Engineer: The target is the DUF190 domain-containing protein from Methylocella tundrae: MRSPVEAVLLRVFVAESDHFHGRPLAEAIFMKALERKMAGATVLPGPEGFGHGRRIHSQINVDAAPCSPLIVEIVDTREKIDQFLPEVDEMVETGLVTLEIVRAISFSPDGALAGR

The starting minibinder is: DYVRMYVYDLGNGTYFTAIYINKKDVIAIRKIQDFMEKNGMPYEAFERGRLVILQSRINEEQLEKILDYLEKEFKDDLLIIIFESQ

The two are predicted to dock like this:
């Protein structure tokens, strides 16, 4: 087994209804991560969210406006995440973006974390 | 198809783990469940959207076993994220 290495987890909280140039925002961010050969990227459903307009987005706590929060997670070295952040900033007008130091093991042909 | 594993170090020799698999990959789900069952790793299974989530609380020895298993069986598109306790 490969040993875990220190990495940065970038989380971008978006609504399913958010778009960038006519394309769903979560998809746009995910495809950009693929283009940049980031070590790992995942789109997850969120159980509850705080999004645009400060409304609670929840599958359980339905209000009058439907909201389906998504989380785009991207993992790579600090350097690669720092280089990627300006591109996220260009796509995301409002919303929550978080960074967390984690340990990670990636088995991607293009994006192994070791030796980066 | 991918496998994503999230590991939360609870700080007392136990770990909370969540393994995410596409619900259409029935073979992968069954393989991982069989491995956990045979190795004494009780788990709960949930569906959310297109994913099945297998959650468990395990010790360090069990964690090493499941990590080695996933690396061996699912290395083509595997990502493991580990959150350290303070």
């Amino acid at each position: 087994m490969r040993s875990p290495v220190e990495a940065v987890l970038l989380r971008v909280f978006v609504a399913e209804s958010d778009h960038f140039h006519g394309r769903p925002l979560a998809e746009a961010i995910f495809m950009k991560a693929l283009e940049r050969k980031m070590a790992g990227a995942t789109v997850l459903p969120g159980p509850e969210g705080f999004g645009h307009g400060r409304r609670i987005h929840s599958q359980i706590n339905v209000d009058a406006a439907p909201c389906s929060p998504l989380i785009v997670e991207i993992v790579d070295t600090r350097e690669k995440i720092d280089q990627f952040l300006p591109e996220v900033d260009e796509m995301v007008e409002t919303g929550l973006v978080t960074l967390e130091i984690v340990r990670a093991i990636s088995f991607s042909p293009d994006g192994a974390l070791a030796g980066r | 198809d991918y496998v994503r594993m999230y590991v939360y170090d609870l700080g007392n020799g136990t770990y909370f783990t969540a393994i995410y698999i596409n619900k259409k990959d029935v073979i992968a789900i069954r393989k991982i469940q069989d491995f956990m069952e045979k190795n004494g790793m009780p788990y709960e299974a949930f569906e959310r959207g297109r994913l099945v989530i297998l959650q468990s609380r395990i010790n360090e020895e069990q964690l090493e076993k499941i990590l080695d298993y996933l690396e061996k069986e699912f290395k083509d598109d595997l990502l493991i994220i580990i959150f350290e306790s303070q």

Analyst: All structures and binding outcomes here are computed predictions, not measurements.

Engineer: Is the binder candidate Y6H with E84D affinity-enhancing, affinity-reducing or neutral?

Analyst: Strongly enhancing, by prediction, so it becomes the running best. H6 keeps the hydrogen bond to target E73, and D84 the salt bridge to target R103, though both shed packing. Binder R4 and F83 gain packing against target T42 and R11, respectively. Smaller side chains may let neighbours settle, but neither mutation can be credited alone.

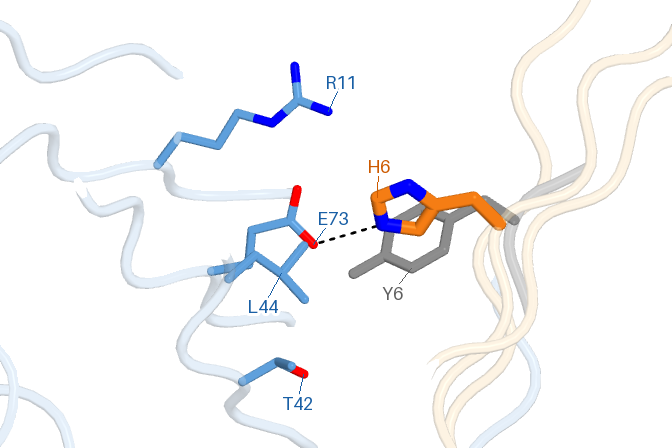
Y6H, old side chain gray and new orange, with target R11, T42, L44 and E73 in blue. Here and below, any dashes link polar atoms that lie close in one sampled model; the discussion ignores those that don't recur across predictions.

Engineer: How does R4Y stack up against the running best?

Analyst: Ahead on predicted binding, and it is kept. On the binder's first strand, arginine hydrogen-bonds to target T42 and the A41 backbone. Tyrosine instead bonds to target E73 and lies against T42 and L44. Its hydroxyl-tipped ring probably suits this partly greasy, partly polar patch.

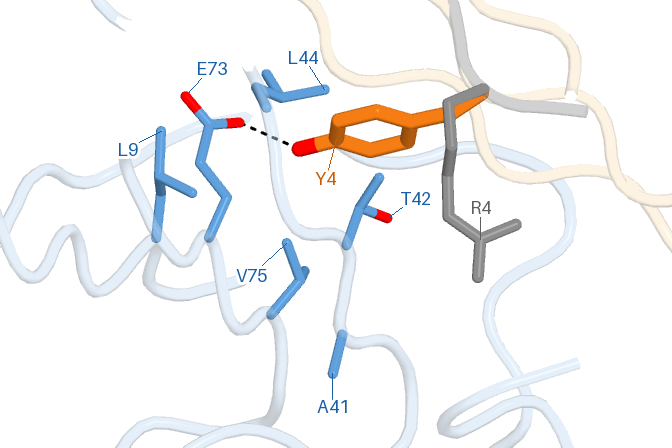
R4Y with target A41, T42, L44 and E73.

Engineer: Is E71K with L79N predicted to strengthen or weaken binding?

Analyst: To weaken it greatly. Binder helix position 71 leaves target M1 and R2 for F107, while strand position 79 trades packing against target V75 for a hydrogen bond to S106. Lost hydrophobic contact or a positive charge near R2 could be responsible.

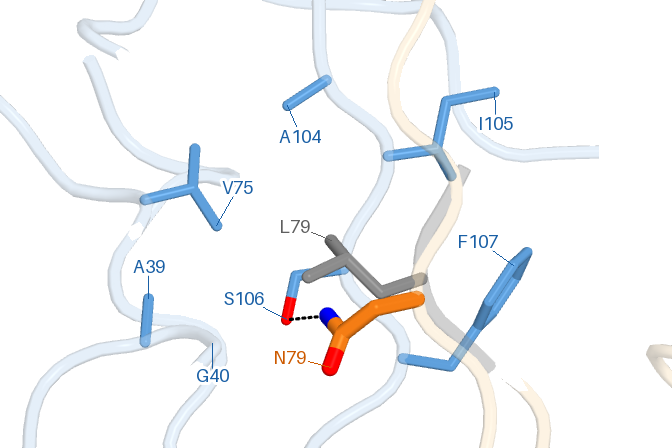
L79N with target V75, A104, S106 and F107.

Engineer: Does combining Y4H, Y20F and F83D lose affinity?

Analyst: Yes, predicted affinity falls sharply. The candidate cannot be placed reliably, so its contacts are unknown. In the running best, Y4 and Y20 touch target L44, and F83 rests against target L9, R11, E100 and V102. Aspartate beside E100 is a plausible liability, though not isolated.

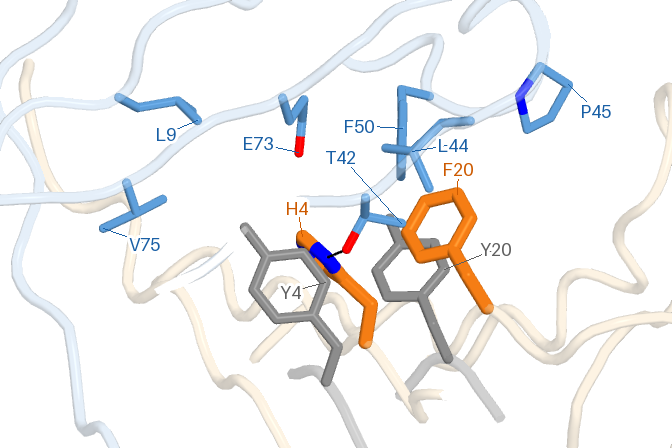
Y4H and Y20F with target T42, L44 and E73.

Engineer: How would you categorise R48K, S56A and L63F together?

Analyst: Affinity-neutral in the prediction, so they are not kept. Like arginine, K48 touches target P45 and hydrogen-bonds to the G46 backbone. Binder positions 56 and 63 make no consistent target contact before or after.

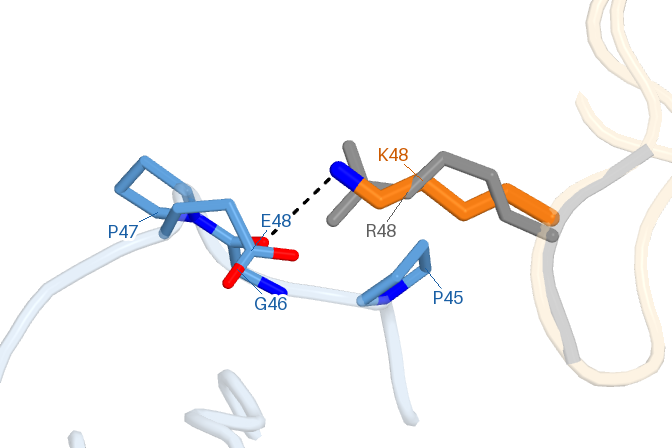
R48K with target P45 and G46.

Engineer: How does G49R with L67S and L78A compare with the running best?

Analyst: Ahead in modelled binding, and all three carry forward. Binder loop position 49, previously unengaged, forms a salt bridge with target E16 and touches L70. Both leucines only graze the target, whereas S67 meets target M1 and A78 meets F107. The new charge pair, a closer fit, or both may help.

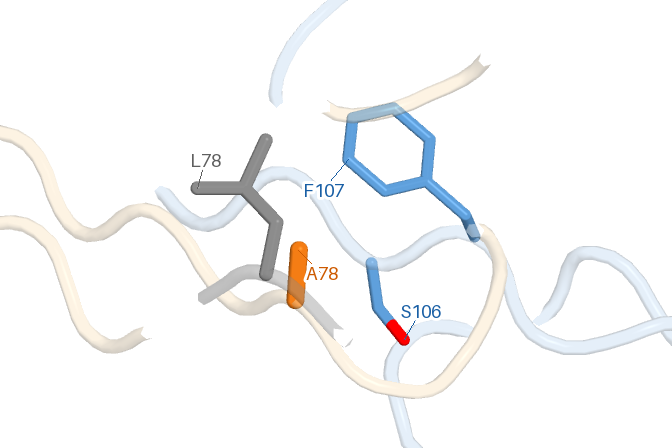
L78A with target S106 and F107.

Engineer: Should D76P strengthen or weaken binding?

Analyst: Neither; predicted binding stays about the same, and D76 remains. This binder loop position goes from skimming the target to resting on its P109. Binder K75 gains contact with target F107 but nears the like-charged R2, possibly cancelling any benefit.

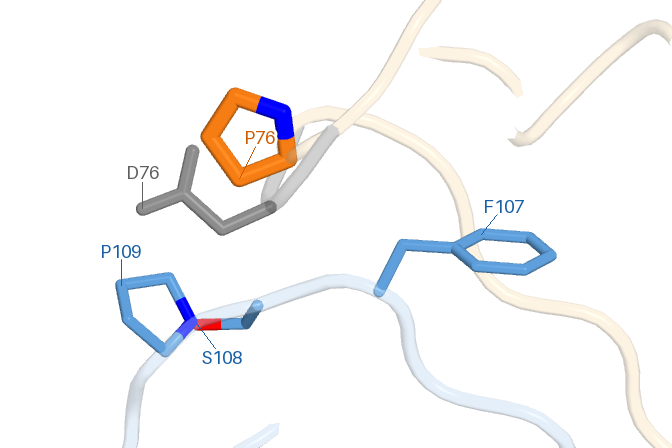
D76P with target F107, S108 and P109.

Engineer: Does Y4F with F83R lose affinity?

Analyst: Yes, a large loss is predicted. F4 lacks the hydroxyl that bonds to target E73. R83 gains a salt bridge to target E100, but loses packing against V102 and sits near positive R11. Either mutation could explain the drop.

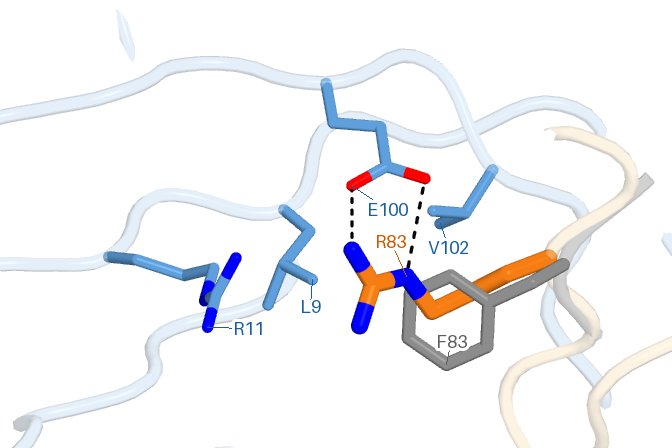
F83R with target L9, R11, E100 and V102.

Engineer: Which affinity category fits E71W with I82R?

Analyst: Strongly reducing, as computed. W71 still touches target F107 but gives up the salt bridge to R2. R82 keeps its backbone hydrogen bond to target R103, yet loses isoleucine's packing against P4 and R103 and brings like charges together. Both seem poorly matched to these target arginines.

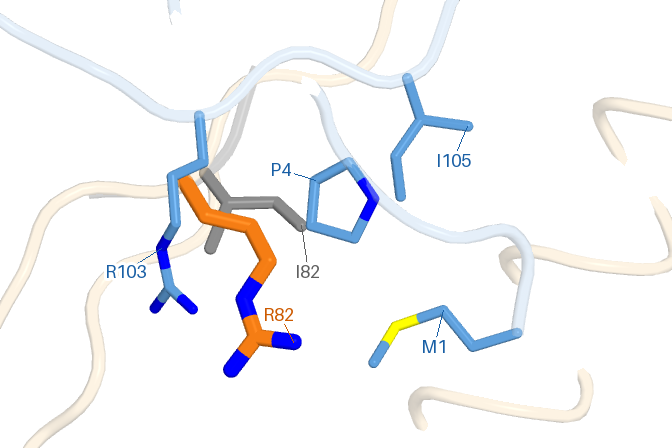
I82R with target M1, P4, R103 and I105.

Engineer: Where does R48K with K75G and D76P stand against the running best?

Analyst: Roughly level in predicted binding, so nothing is adopted. K48 preserves contact with target P45, binder position 75 only brushes target F107 either way, and P76 settles against target S108.

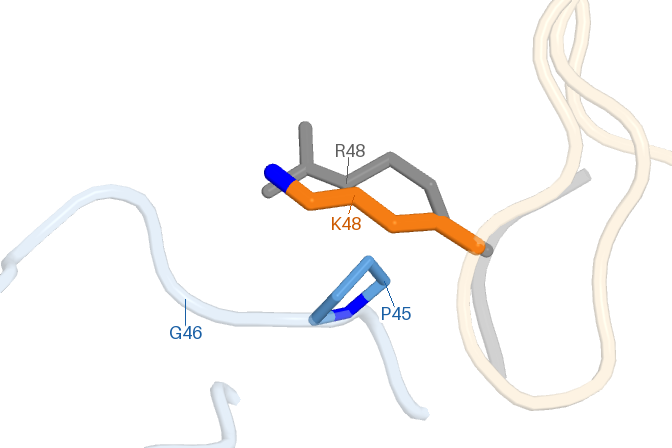
R48K with target P45 and G46.

Engineer: Is Y4Q with D76K expected to strengthen or weaken binding?

Analyst: Expected to weaken it substantially. Q4 hydrogen-bonds to target T42 and E73 but loses the ring's packing, including against L44. Binder position 76 stays peripheral. This suggests hydrogen bonds alone cannot replace the tyrosine, although D76K may contribute.

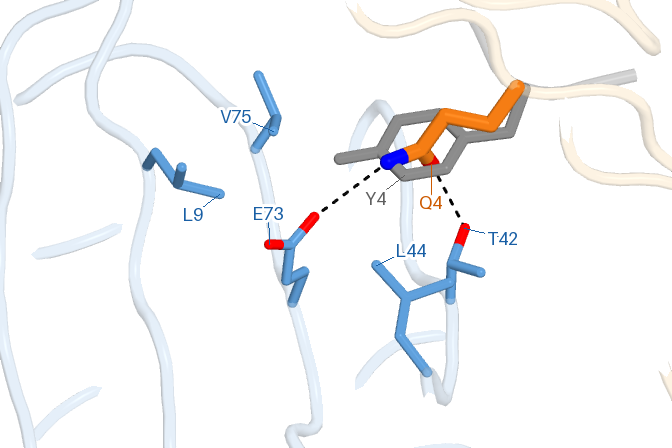
Y4Q with target T42, L44 and E73.

Engineer: Does L51Y with A78Q cost affinity?

Analyst: Yes, heavily, in the prediction. In the running best, strand residues L51 and A78 sit against target L44 and F107, respectively. Larger, more polar replacements may not fit, but there is no dependable structure of this complex to show it.

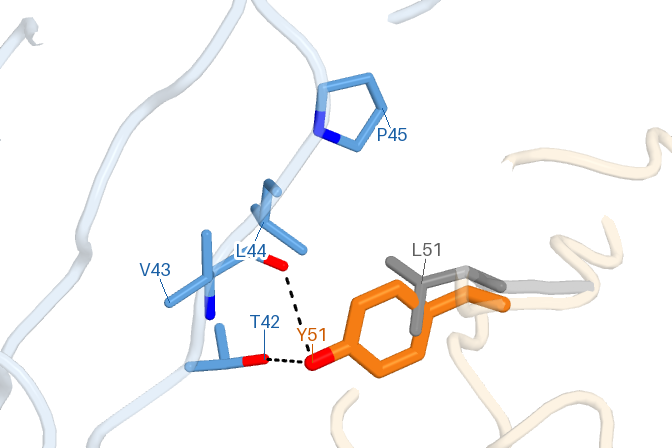
L51Y with target T42, V43, L44 and P45.

Engineer: How do you classify H6K with A78V?

Analyst: As reducing predicted affinity. K6 replaces histidine's hydrogen bond to target E73 with a salt bridge, but also approaches positive R11. V78 keeps little of alanine's contact with target F107, and binder L79, I80 and I81 each lose some packing. Repulsion or a displaced strand may outweigh the charge pair.

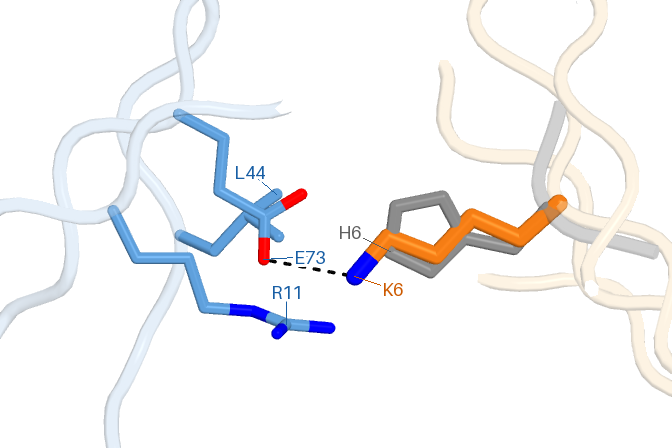
H6K with target R11, L44 and E73.

Engineer: How does L51Y with E71K stack up?

Analyst: Far behind the running best on predicted binding, with no trustworthy placement. The mutations replace a leucine touching target L44 and reverse a charge paired with target R2. Each also appears in an earlier large loss, but never alone, so their shares are unclear.

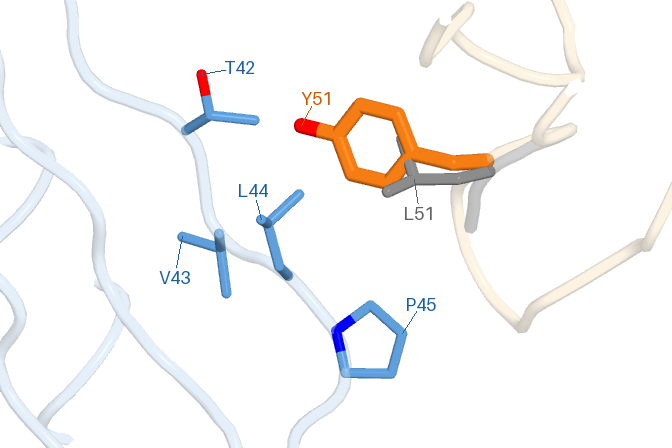
L51Y, laid onto the earlier design's pose, with target T42, V43, L44 and P45.

Engineer: Should K31L strengthen or weaken binding?

Analyst: Neither, by prediction, so K31 stays. This position in the binder's first helix has no lasting target contact with either side chain. Binder F83 loses its contact with target R11, apparently at little cost.

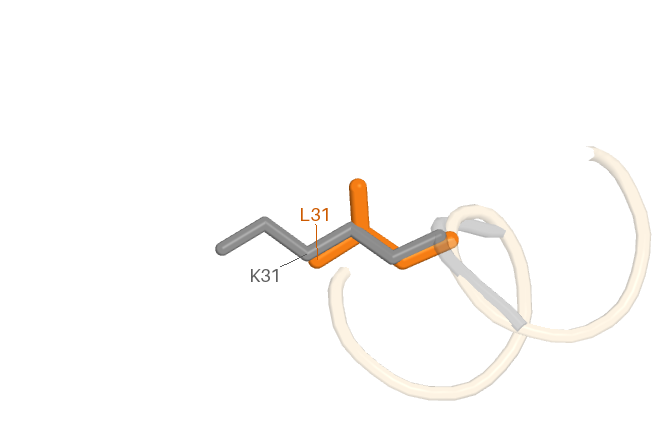
K31L, with no target residue close enough to draw.

Engineer: Does E71D with A78N lose affinity?

Analyst: Yes, the computed loss is large. The shorter D71 might struggle to reach target R2, and polar N78 might suit target F107 poorly. Both ideas rest on the old contacts, because the new binding arrangement is uncertain.

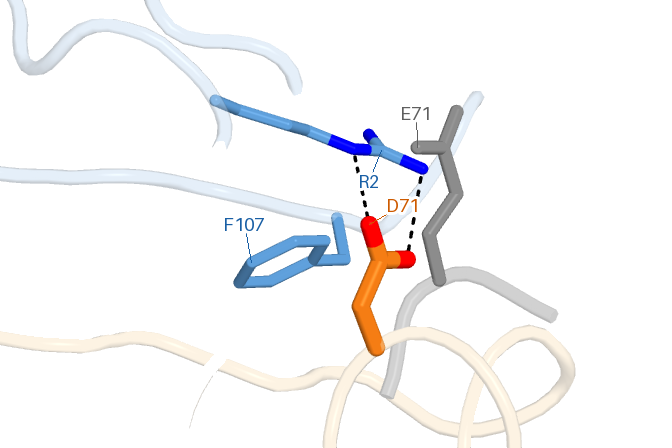
E71D with target R2 and F107.

Engineer: Is E64D with K75G enhancing, reducing or neutral?

Analyst: Neutral for predicted affinity, and it is not kept. Either acid at binder helix position 64 touches target M1, and binder position 75 remains at the fringe of target F107.

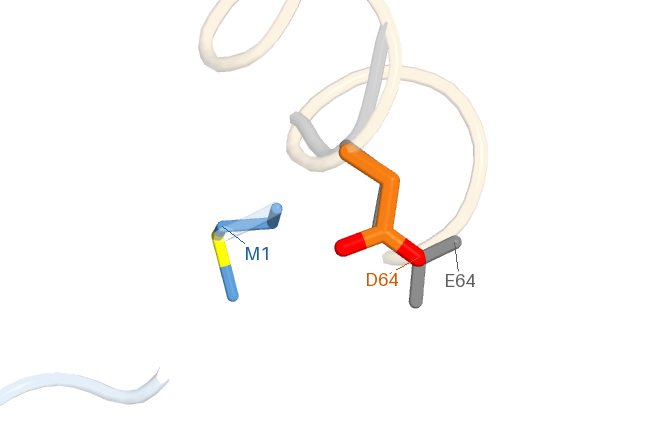
E64D with target M1.

Engineer: Which design is best overall?

Analyst: The one carrying R4Y, Y6H, G49R, L67S, L78A and E84D, with a confidently modelled interface and far better predicted binding than the start: DYVYMHVYDLGNGTYFTAIYINKKDVIAIRKIQDFMEKNGMPYEAFERRRLVILQSRINEEQLEKISDYLEKEFKDDALIIIFDSQ

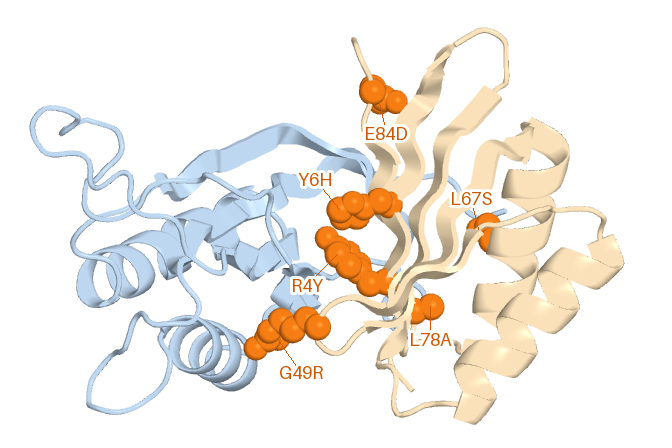
The final complex, target pale blue and binder pale orange, with side chains changed from the start as orange spheres.

Engineer: What does this target want from a binder?

Analyst: The predictions favor a strand paired with the target's own, through backbone hydrogen bonds from binder I80 and I82 to target I105 and R103. Hydrophobic side chains at binder 79 to 83 cover target residues including L9, V75 and V102, while a small alanine at 78 fits against target F107.

Across the target's sheet, they favor tyrosine at binder 4, which both packs and hydrogen-bonds, and histidine at 6 as another partner for target E73. Binder Y20 and L51 cover target L44. Around this core, binder R49, E71 and D84 pair with target E16, R2 and R103, respectively.

They disfavor candidates that charge binder 82 or 83, put lysine at 6, enlarge 51 or 78, or replace Y4 or E71, though these lessons come from combined mutations. A new salt bridge is no assurance of better predicted binding when it sacrifices packing or puts a positive charge beside a target arginine.